Student: The target is small ribosomal subunit protein bS20 from unclassified Bdellovibrionales: MARHKSSVKRAKQTLVKTERNKVKKSLTRNIVKKVRAEISAGSIDKAKELLPMAQSLLAKAAKSSAISKVTASRIVSRLAKHLAK

The starting nanobody is: EVQLVESGGGLVQPGGSLRLSCAASGRSVSEYSVGWFRQAPGQEREFVALILAKFDVTDYSDSAKGRFTISRDNAKNTVYLQMNSLKPEDTGVYFCAAKGFLDDDYAYWGQGTQVTVSS

A model of the two together, with the target as the first chain:
């Protein structure tokens, strides 16, 4: 028999997983905001470092349907275009 | 493998502040996204705050936003949760947990630290 923590983990972790989708959606907004802020501050090298991480997070969110694939693709394209000039 | 140990919990009056620590060992804490969760007796565990691996990108629950701040000190291999303007509804056991940047599940959990906000 699993210990108290293991039993609670199974029953309670369902809500943690539900909150995970909400957090995933919020995190995509926050990382995009961070990339845009670094660009505005003139920190182009840092923005370029962040872009692959943002792309990966957006792709993950799109795969789990937290955001649409069209939205994710559009955001990545705009950020990449901005940094490619 | 990373091990996590929480500390800093205690009894505090409403309006007070506490800083929780999540000390990591075995691996650098910067390699992980670290989250704080809390659980009151008889309630579901709920998300409080998250700091992403490698960067200062953070997220907060609605109840934590504006009052709590998550931060990371790589030199001390520790993640902090600064909790201000505490309310009785913040009472519970606070856990830190770590996962990879793209992982859905938190693979590593601390033992928890009790926070009690009571007049």
């Amino acid at each position: 028999m699993a210990r108290h923590k293991s039993s609670v983990k199974r029953a309670k972790q369902t809500l943690v997983k539900t909150e995970r989708n909400k957090v995933k959606k919020s995190l995509t907004r926050n990382i995009v905001k961070k990339v845009r802020a670094e660009i505005s501050a003139g920190s182009i090298d840092k923005a370029k470092e962040l872009l692959p991480m943002a792309q990966s997070l957006l792709a993950k969110a799109a795969k789990s349907s937290a955001i649409s694939k069209v939205t994710a693709s559009r955001i990545v394209s705009r950020l990449a275009k901005h940094l490619a000039k | 493998e990373v091990q996590l140990v929480e500390s800093g919990g205690g009894l505090v009056q409403p309006g007070g502040s506490l800083r929780l620590s999540c000390a990591a060992s075995g691996r650098s804490v910067s390699e992980y996204s670290v989250g704080w969760f809390r659980q009151a007796p008889g309630q579901e565990r709920e998300f409080v705050a998250l700091i992403l691996a490698k960067f200062d990108v953070t997220d907060y629950s609605d109840s934590a936003k504006g009052r709590f701040t998550i931060s990371r000190d790589n030199a001390k291999n520790t993640v902090y949760l600064q909790m201000n303007s505490l309310k009785p509804e913040d009472t519970g056991v606070y856990f830190c947990a770590a996962k990879g940047f793209l992982d859905d599940d938190y693979a590593y959990w601390g033992q928890g630290t009790q926070v009690t906000v009571s007049s």

Tutor: All structures and binding outcomes here are computed predictions, not assay measurements.

Student: Numbering sequentially along the chain, would the nanobody bind more weakly or strongly with leucine 52 to proline and aspartate 105 to leucine?

Tutor: Much more weakly, most likely. In CDR2, Leu52 rests against target Leu27, and in CDR3, Asp105 forms a salt bridge with target Arg20. The variant cannot be placed reliably. Proline restricts the backbone and leucine has no charge, so either could be responsible. The starting design remains our template, the best so far.

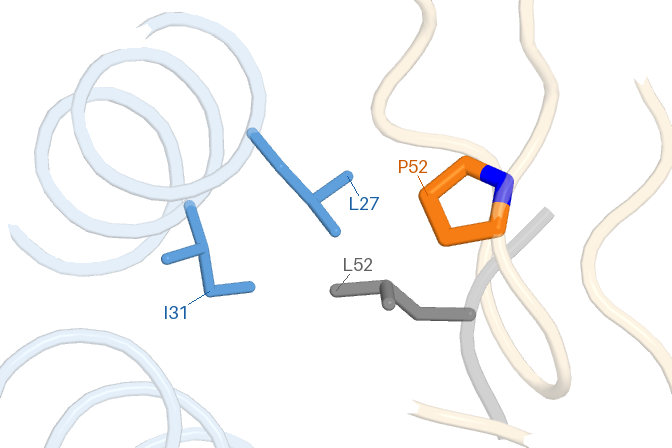
Leucine 52 to proline near target Leu27 and Ile31, with the old side chain gray, the new orange and the target blue. Each close-up shows one of several predicted models, with close polar atoms joined by dashes; the description keeps to bonds found in a majority of the models.

Student: Does binding rise after phenylalanine 55 to serine and valine 57 to tyrosine?

Tutor: No, it is predicted to fall sharply. In CDR2, Phe55 covers target Leu50 and Met53, while Val57 fits against target Asn30, Ile31 and Lys34. No dependable binding position remains. Serine may give up hydrophobic cover, and tyrosine may be too bulky.

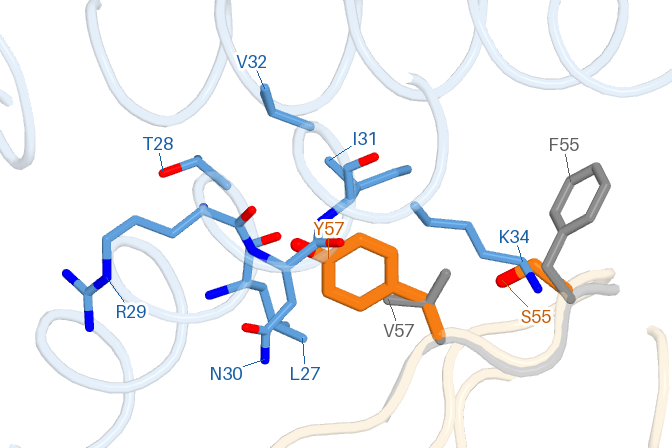
Phenylalanine 55 to serine and valine 57 to tyrosine, overlaid on the template's pose near target Asn30, Ile31 and Lys34.

Student: With aspartate 104 to glycine, is the complex more or less stable?

Tutor: Far less stable, by prediction. Asp104 in CDR3 touches target Arg20 and forms salt bridges with target Lys24 and Lys60. Glycine leaves the docking uncertain, perhaps because it removes the side chain and loosens the loop.

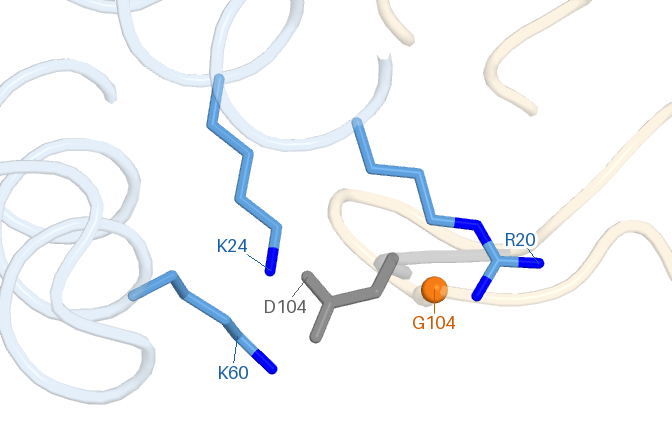
Aspartate 104 to glycine near target Arg20, Lys24 and Lys60.

Student: What do you anticipate from threonine 58 to leucine and phenylalanine 101 to leucine?

Tutor: A decline in predicted binding. Position 58 in CDR2 keeps its backbone hydrogen bond to target Asn30, and Leu101 in CDR3 touches target Met53 and Leu57, as phenylalanine does. The contacts don't explain the loss.

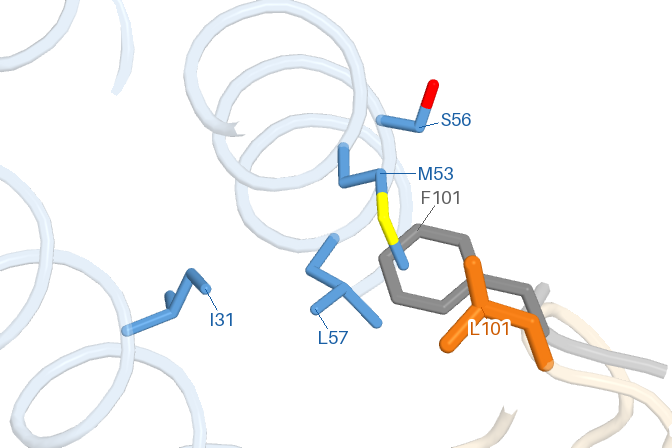
Phenylalanine 101 to leucine near target Met53, Ser56 and Leu57.

Student: How does aspartate 104 to leucine affect binding strength?

Tutor: Computed strength decreases greatly. A convincing pose is lost, along with the aspartate's salt bridges. A greasy side chain probably suits the target's charged Arg20, Lys24 and Lys60 poorly.

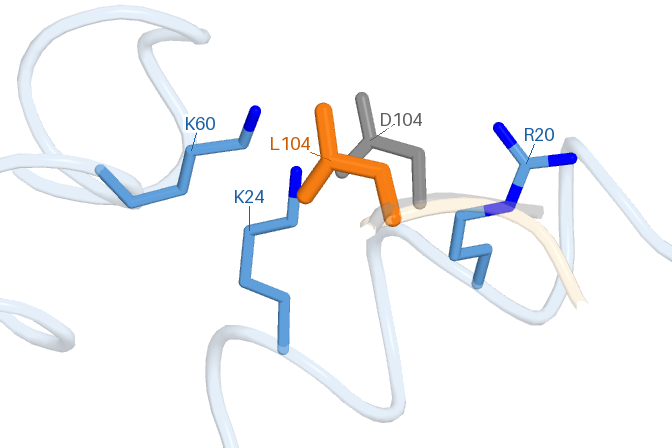
Aspartate 104 to leucine, overlaid on the template's pose near target Arg20, Lys24 and Lys60.

Student: Is binding weaker or stronger with valine 57 to isoleucine and aspartate 104 to tyrosine?

Tutor: Far weaker, most likely, with no trustworthy placement. Isoleucine adds bulk beside target Ile31, and tyrosine puts a large ring where the salt bridges were. The other failures at 104 make tyrosine a suspect, without clearing isoleucine.

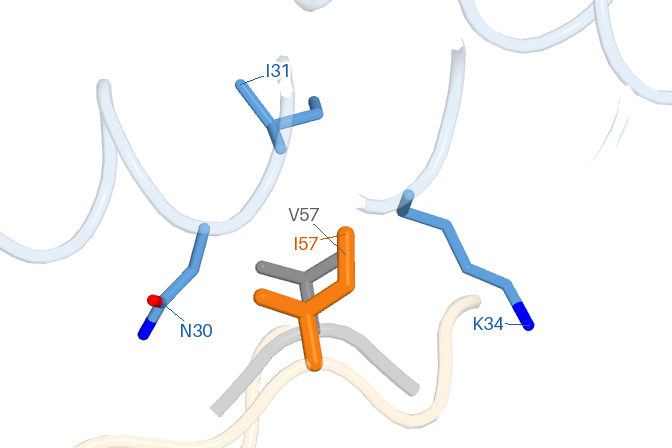
Valine 57 to isoleucine near target Asn30, Ile31 and Lys34.

Student: Does binding rise after alanine 53 to proline and aspartate 104 to glutamine?

Tutor: Yes, it rises in the prediction, and this candidate becomes the template. Pro53 in CDR2 only grazes target Met53, as alanine does. Gln104 stays against target Arg20 but loses both salt bridges, so they are dispensable here. Glutamine's polarity may suit this patch, and proline may steady its loop, but neither swap can take sole credit.

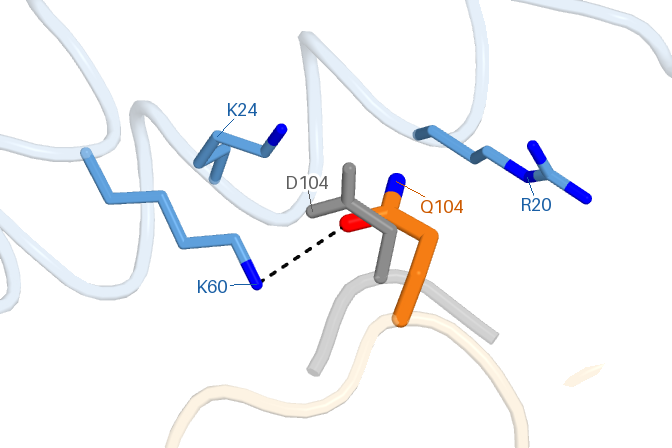
Aspartate 104 to glutamine near target Arg20, Lys24 and Lys60.

Student: Would leucine 102 to tyrosine make the complex more or less stable?

Tutor: More stable, as modelled, so it joins the template. Leu102 in CDR3 touches target Ser56 and Lys60, with a backbone hydrogen bond to the latter. Tyrosine keeps only Ser56, and binder Asp59 loses a hydrogen bond to target Asn30. However, binder Lys54 gains a salt bridge with target Glu49, Leu52 reaches target Met53, and Phe55 reaches target Lys46. The ring may help indirectly by seating CDR2 better.

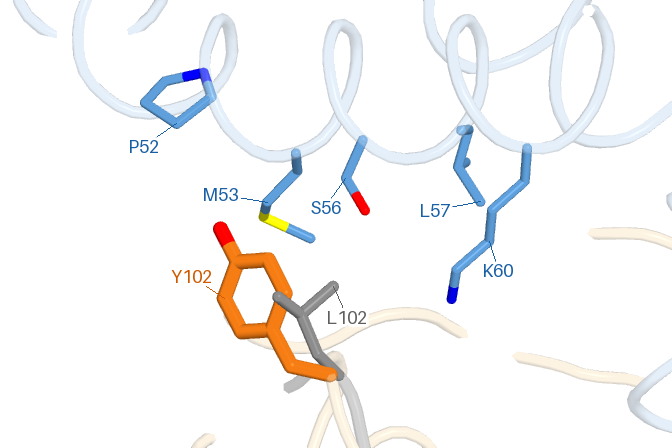
Leucine 102 to tyrosine near target Ser56, Leu57 and Lys60.

Student: What would you expect from aspartate 59 to threonine?

Tutor: A steep decline in predicted binding. Asp59 in CDR2 lies against target Ser26 and Leu27, hydrogen bonding to the serine and to the leucine's backbone. With threonine, the placement becomes unreliable. Its lone hydroxyl probably cannot replace the carboxylate's two oxygens.

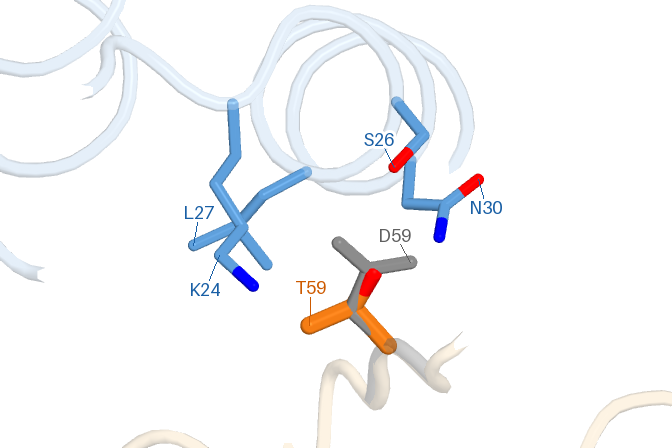
Aspartate 59 to threonine, overlaid on the template's pose near target Ser26 and Leu27.

Student: What is the impact of phenylalanine 101 to tyrosine and aspartate 103 to glutamine?

Tutor: Predicted binding strength decreases. Phe101 spans target Met53, Ser56 and Leu57, whereas tyrosine keeps only Met53, adding a hydrogen bond to its backbone. Position 103 in CDR3 has no lasting contact either way. The binder shifts, gaining hydrogen bonds to target Asn30 and Lys60 but losing the bridge to target Glu49. The hydroxyl may displace the ring, though the glutamine could also matter.

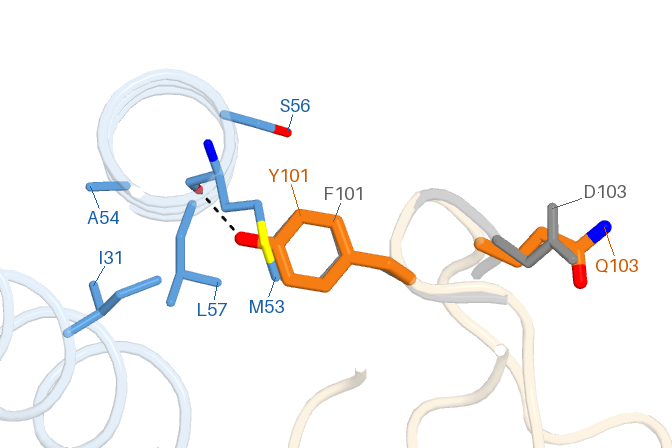
Phenylalanine 101 to tyrosine and aspartate 103 to glutamine, with the old binder overlaid on the new pose near target Met53, Ser56 and Leu57.

Student: Would tyrosine 102 to isoleucine and aspartate 105 to serine weaken or strengthen binding?

Tutor: Weaken it, most likely. Ile102 trades contact with target Ser56 for a backbone hydrogen bond to target Lys60, and Ser105 loses the aspartate's contact, now with target Val16. CDR2 also lets go of target Glu49 and Lys46, consistent with tyrosine supporting those contacts.

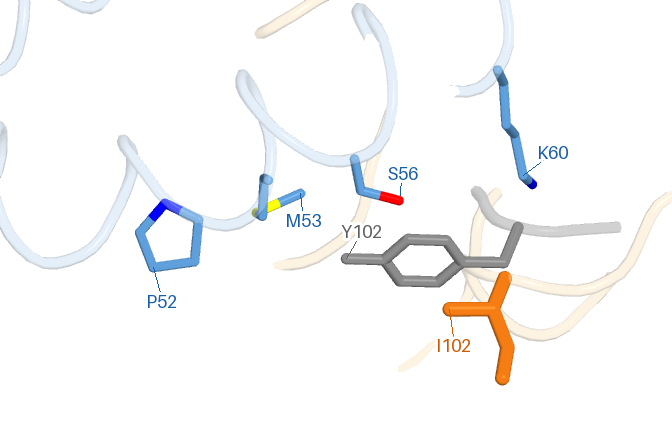
Tyrosine 102 to isoleucine near target Ser56 and Lys60.

Student: Does binding rise after aspartate 59 to phenylalanine and phenylalanine 101 to serine?

Tutor: No, computed binding drops steeply, and no credible pose emerges. Phenylalanine cannot make the aspartate's hydrogen bonds to target Ser26 and Leu27, and serine offers little to hydrophobic target Met53 and Leu57. Either loss might suffice.

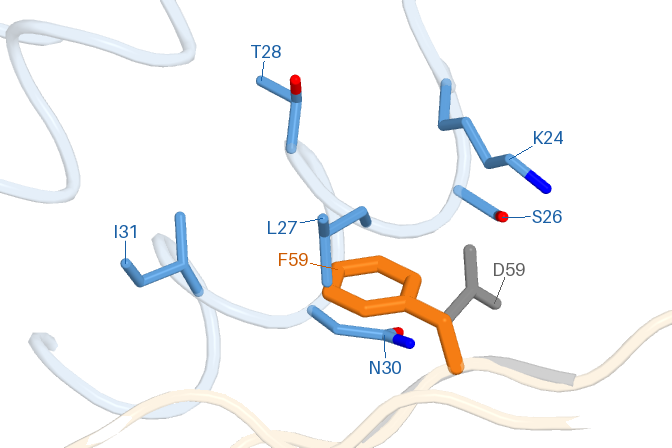
Aspartate 59 to phenylalanine, overlaid on the template's pose near target Ser26, Leu27 and Asn30.

Student: With phenylalanine 101 to valine, is the complex more or less stable?

Tutor: Less stable, the prediction says. Valine retains target Met53 but loses Ser56 and Leu57. Binder Phe55 also leaves target Lys46, although Asp59 regains its bond to target Asn30. This lone swap suggests that hydrophobicity is not enough without the ring's reach.

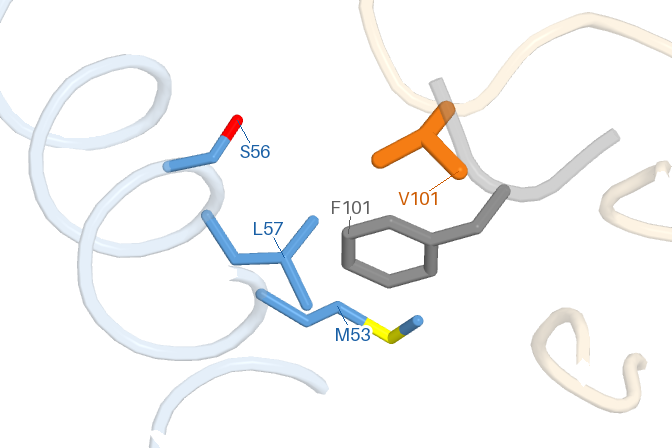
Phenylalanine 101 to valine near target Met53, Ser56 and Leu57.

Student: What do you anticipate from serine 33 to threonine and glycine 100 to arginine?

Tutor: An improvement in predicted binding, and both enter the template. Neither position 33 in CDR1 nor 100 in CDR3 touches the target consistently, before or after, so contacts offer no explanation. Replacing glycine might stiffen CDR3, but that is conjecture.

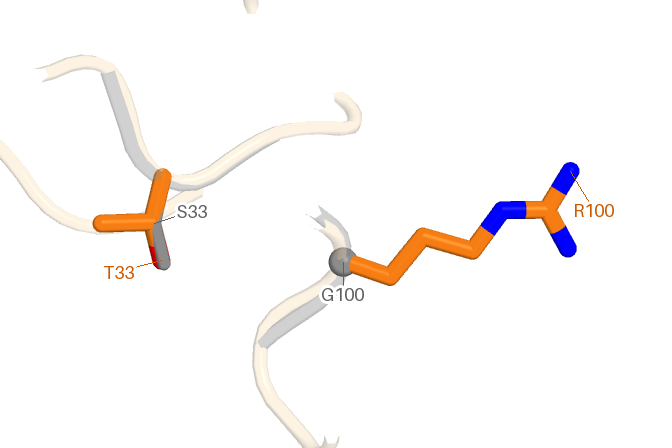
Serine 33 to threonine and glycine 100 to arginine, with the old binder overlaid on the new pose and no target residue close enough to draw.

Student: How do threonine 33 to aspartate and tyrosine 102 to leucine affect binding strength?

Tutor: It decreases in the model. Position 33 stays clear of the target. Leu102 keeps target Ser56 and adds Leu57 and Lys60, including a backbone hydrogen bond to the lysine. The binder shifts, bringing framework Glu44 against target Lys12 but separating Lys54 from target Glu49. Extra contacts need not mean a better fit.

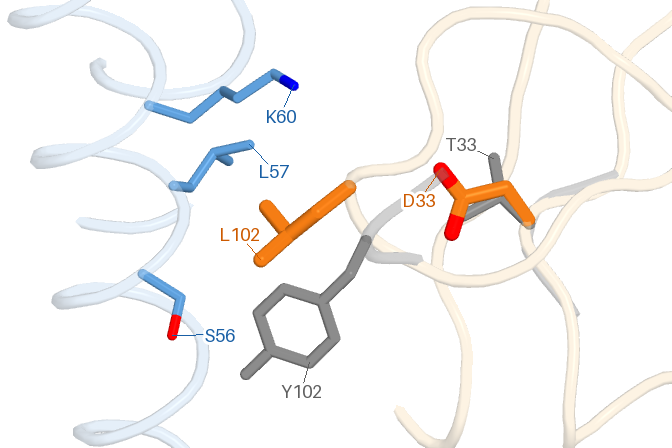
Threonine 33 to aspartate and tyrosine 102 to leucine, with the old binder overlaid on the new pose near target Ser56, Leu57 and Lys60.

Student: Is binding weaker or stronger with tyrosine 102 to leucine alone?

Tutor: Weaker, most likely. Leucine keeps target Ser56 and makes the backbone bond to target Lys60, yet the bridge to target Glu49 disappears again. That isolates the swap and supports an indirect role for tyrosine.

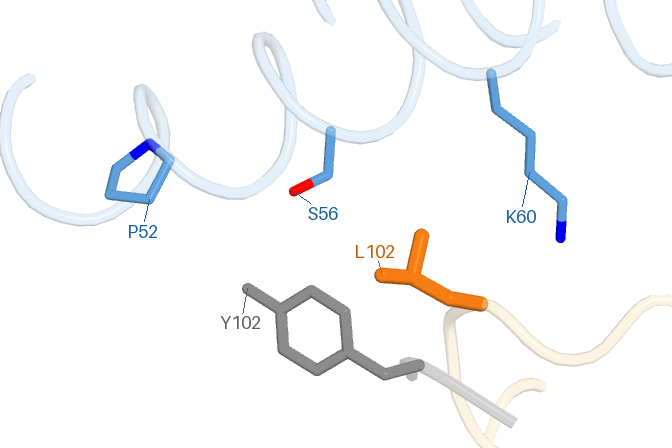
Tyrosine 102 to leucine near target Pro52, Ser56 and Lys60.

Student: Does binding rise after proline 53 to histidine and aspartate 59 to threonine?

Tutor: No, it is predicted to fall a long way, and the pose moves. His53 touches target Met53, as proline now does. Thr59 keeps the Ser26 hydrogen bond and still lies against target Leu27, but loses the bond to its backbone. Threonine's earlier result points toward position 59, though histidine may contribute.

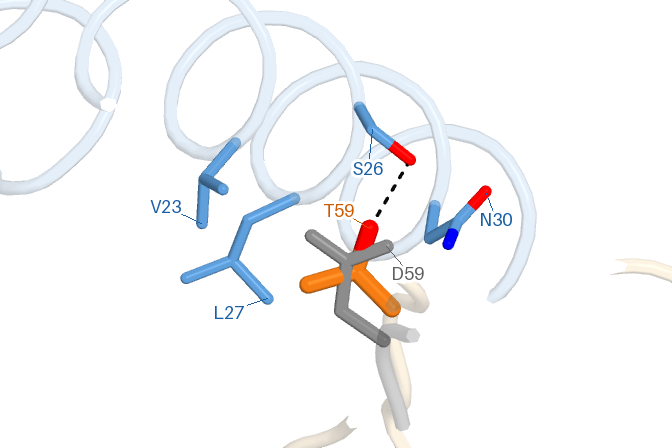
Aspartate 59 to threonine near target Ser26, Leu27 and Asn30.

Student: Which design is best overall?

Tutor: The template carrying Thr33, Pro53, Arg100, Tyr102 and Gln104. It is predicted to bind far better than the start, with a confidently modelled interface: EVQLVESGGGLVQPGGSLRLSCAASGRSVSEYTVGWFRQAPGQEREFVALILPKFDVTDYSDSAKGRFTISRDNAKNTVYLQMNSLKPEDTGVYFCAAKRFYDQDYAYWGQGTQVTVSS

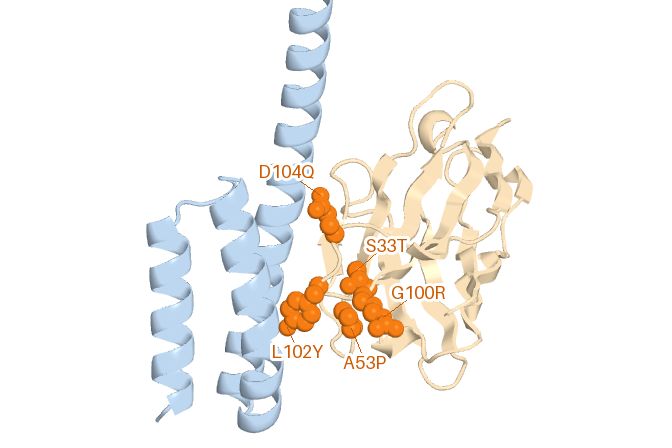
The final complex, with the target pale blue, the binder pale orange and side chains that differ from the start as orange spheres.

Student: What does this target want from a binder?

Tutor: The predictions favor hydrophobic cover for its helical surface. Binder Phe47 meets target Val23, Leu50 and Leu52 meet target Leu27, Val57 meets target Ile31, and Phe55 and Phe101 gather around target Met53. Polar anchors complete the interface: binder Asp59 bonds to target Ser26 and Leu27, the Thr58 backbone to target Asn30, Lys54 to target Glu49, and Asp62 to target Lys22.

Single swaps most clearly favor aspartate at 59, phenylalanine at 101 and tyrosine at 102. Pro53 with Gln104, and Thr33 with Arg100, are supported only as pairs. The predictions argue against threonine at 59, smaller side chains at 101, leucine at 102, and glycine or leucine at 104.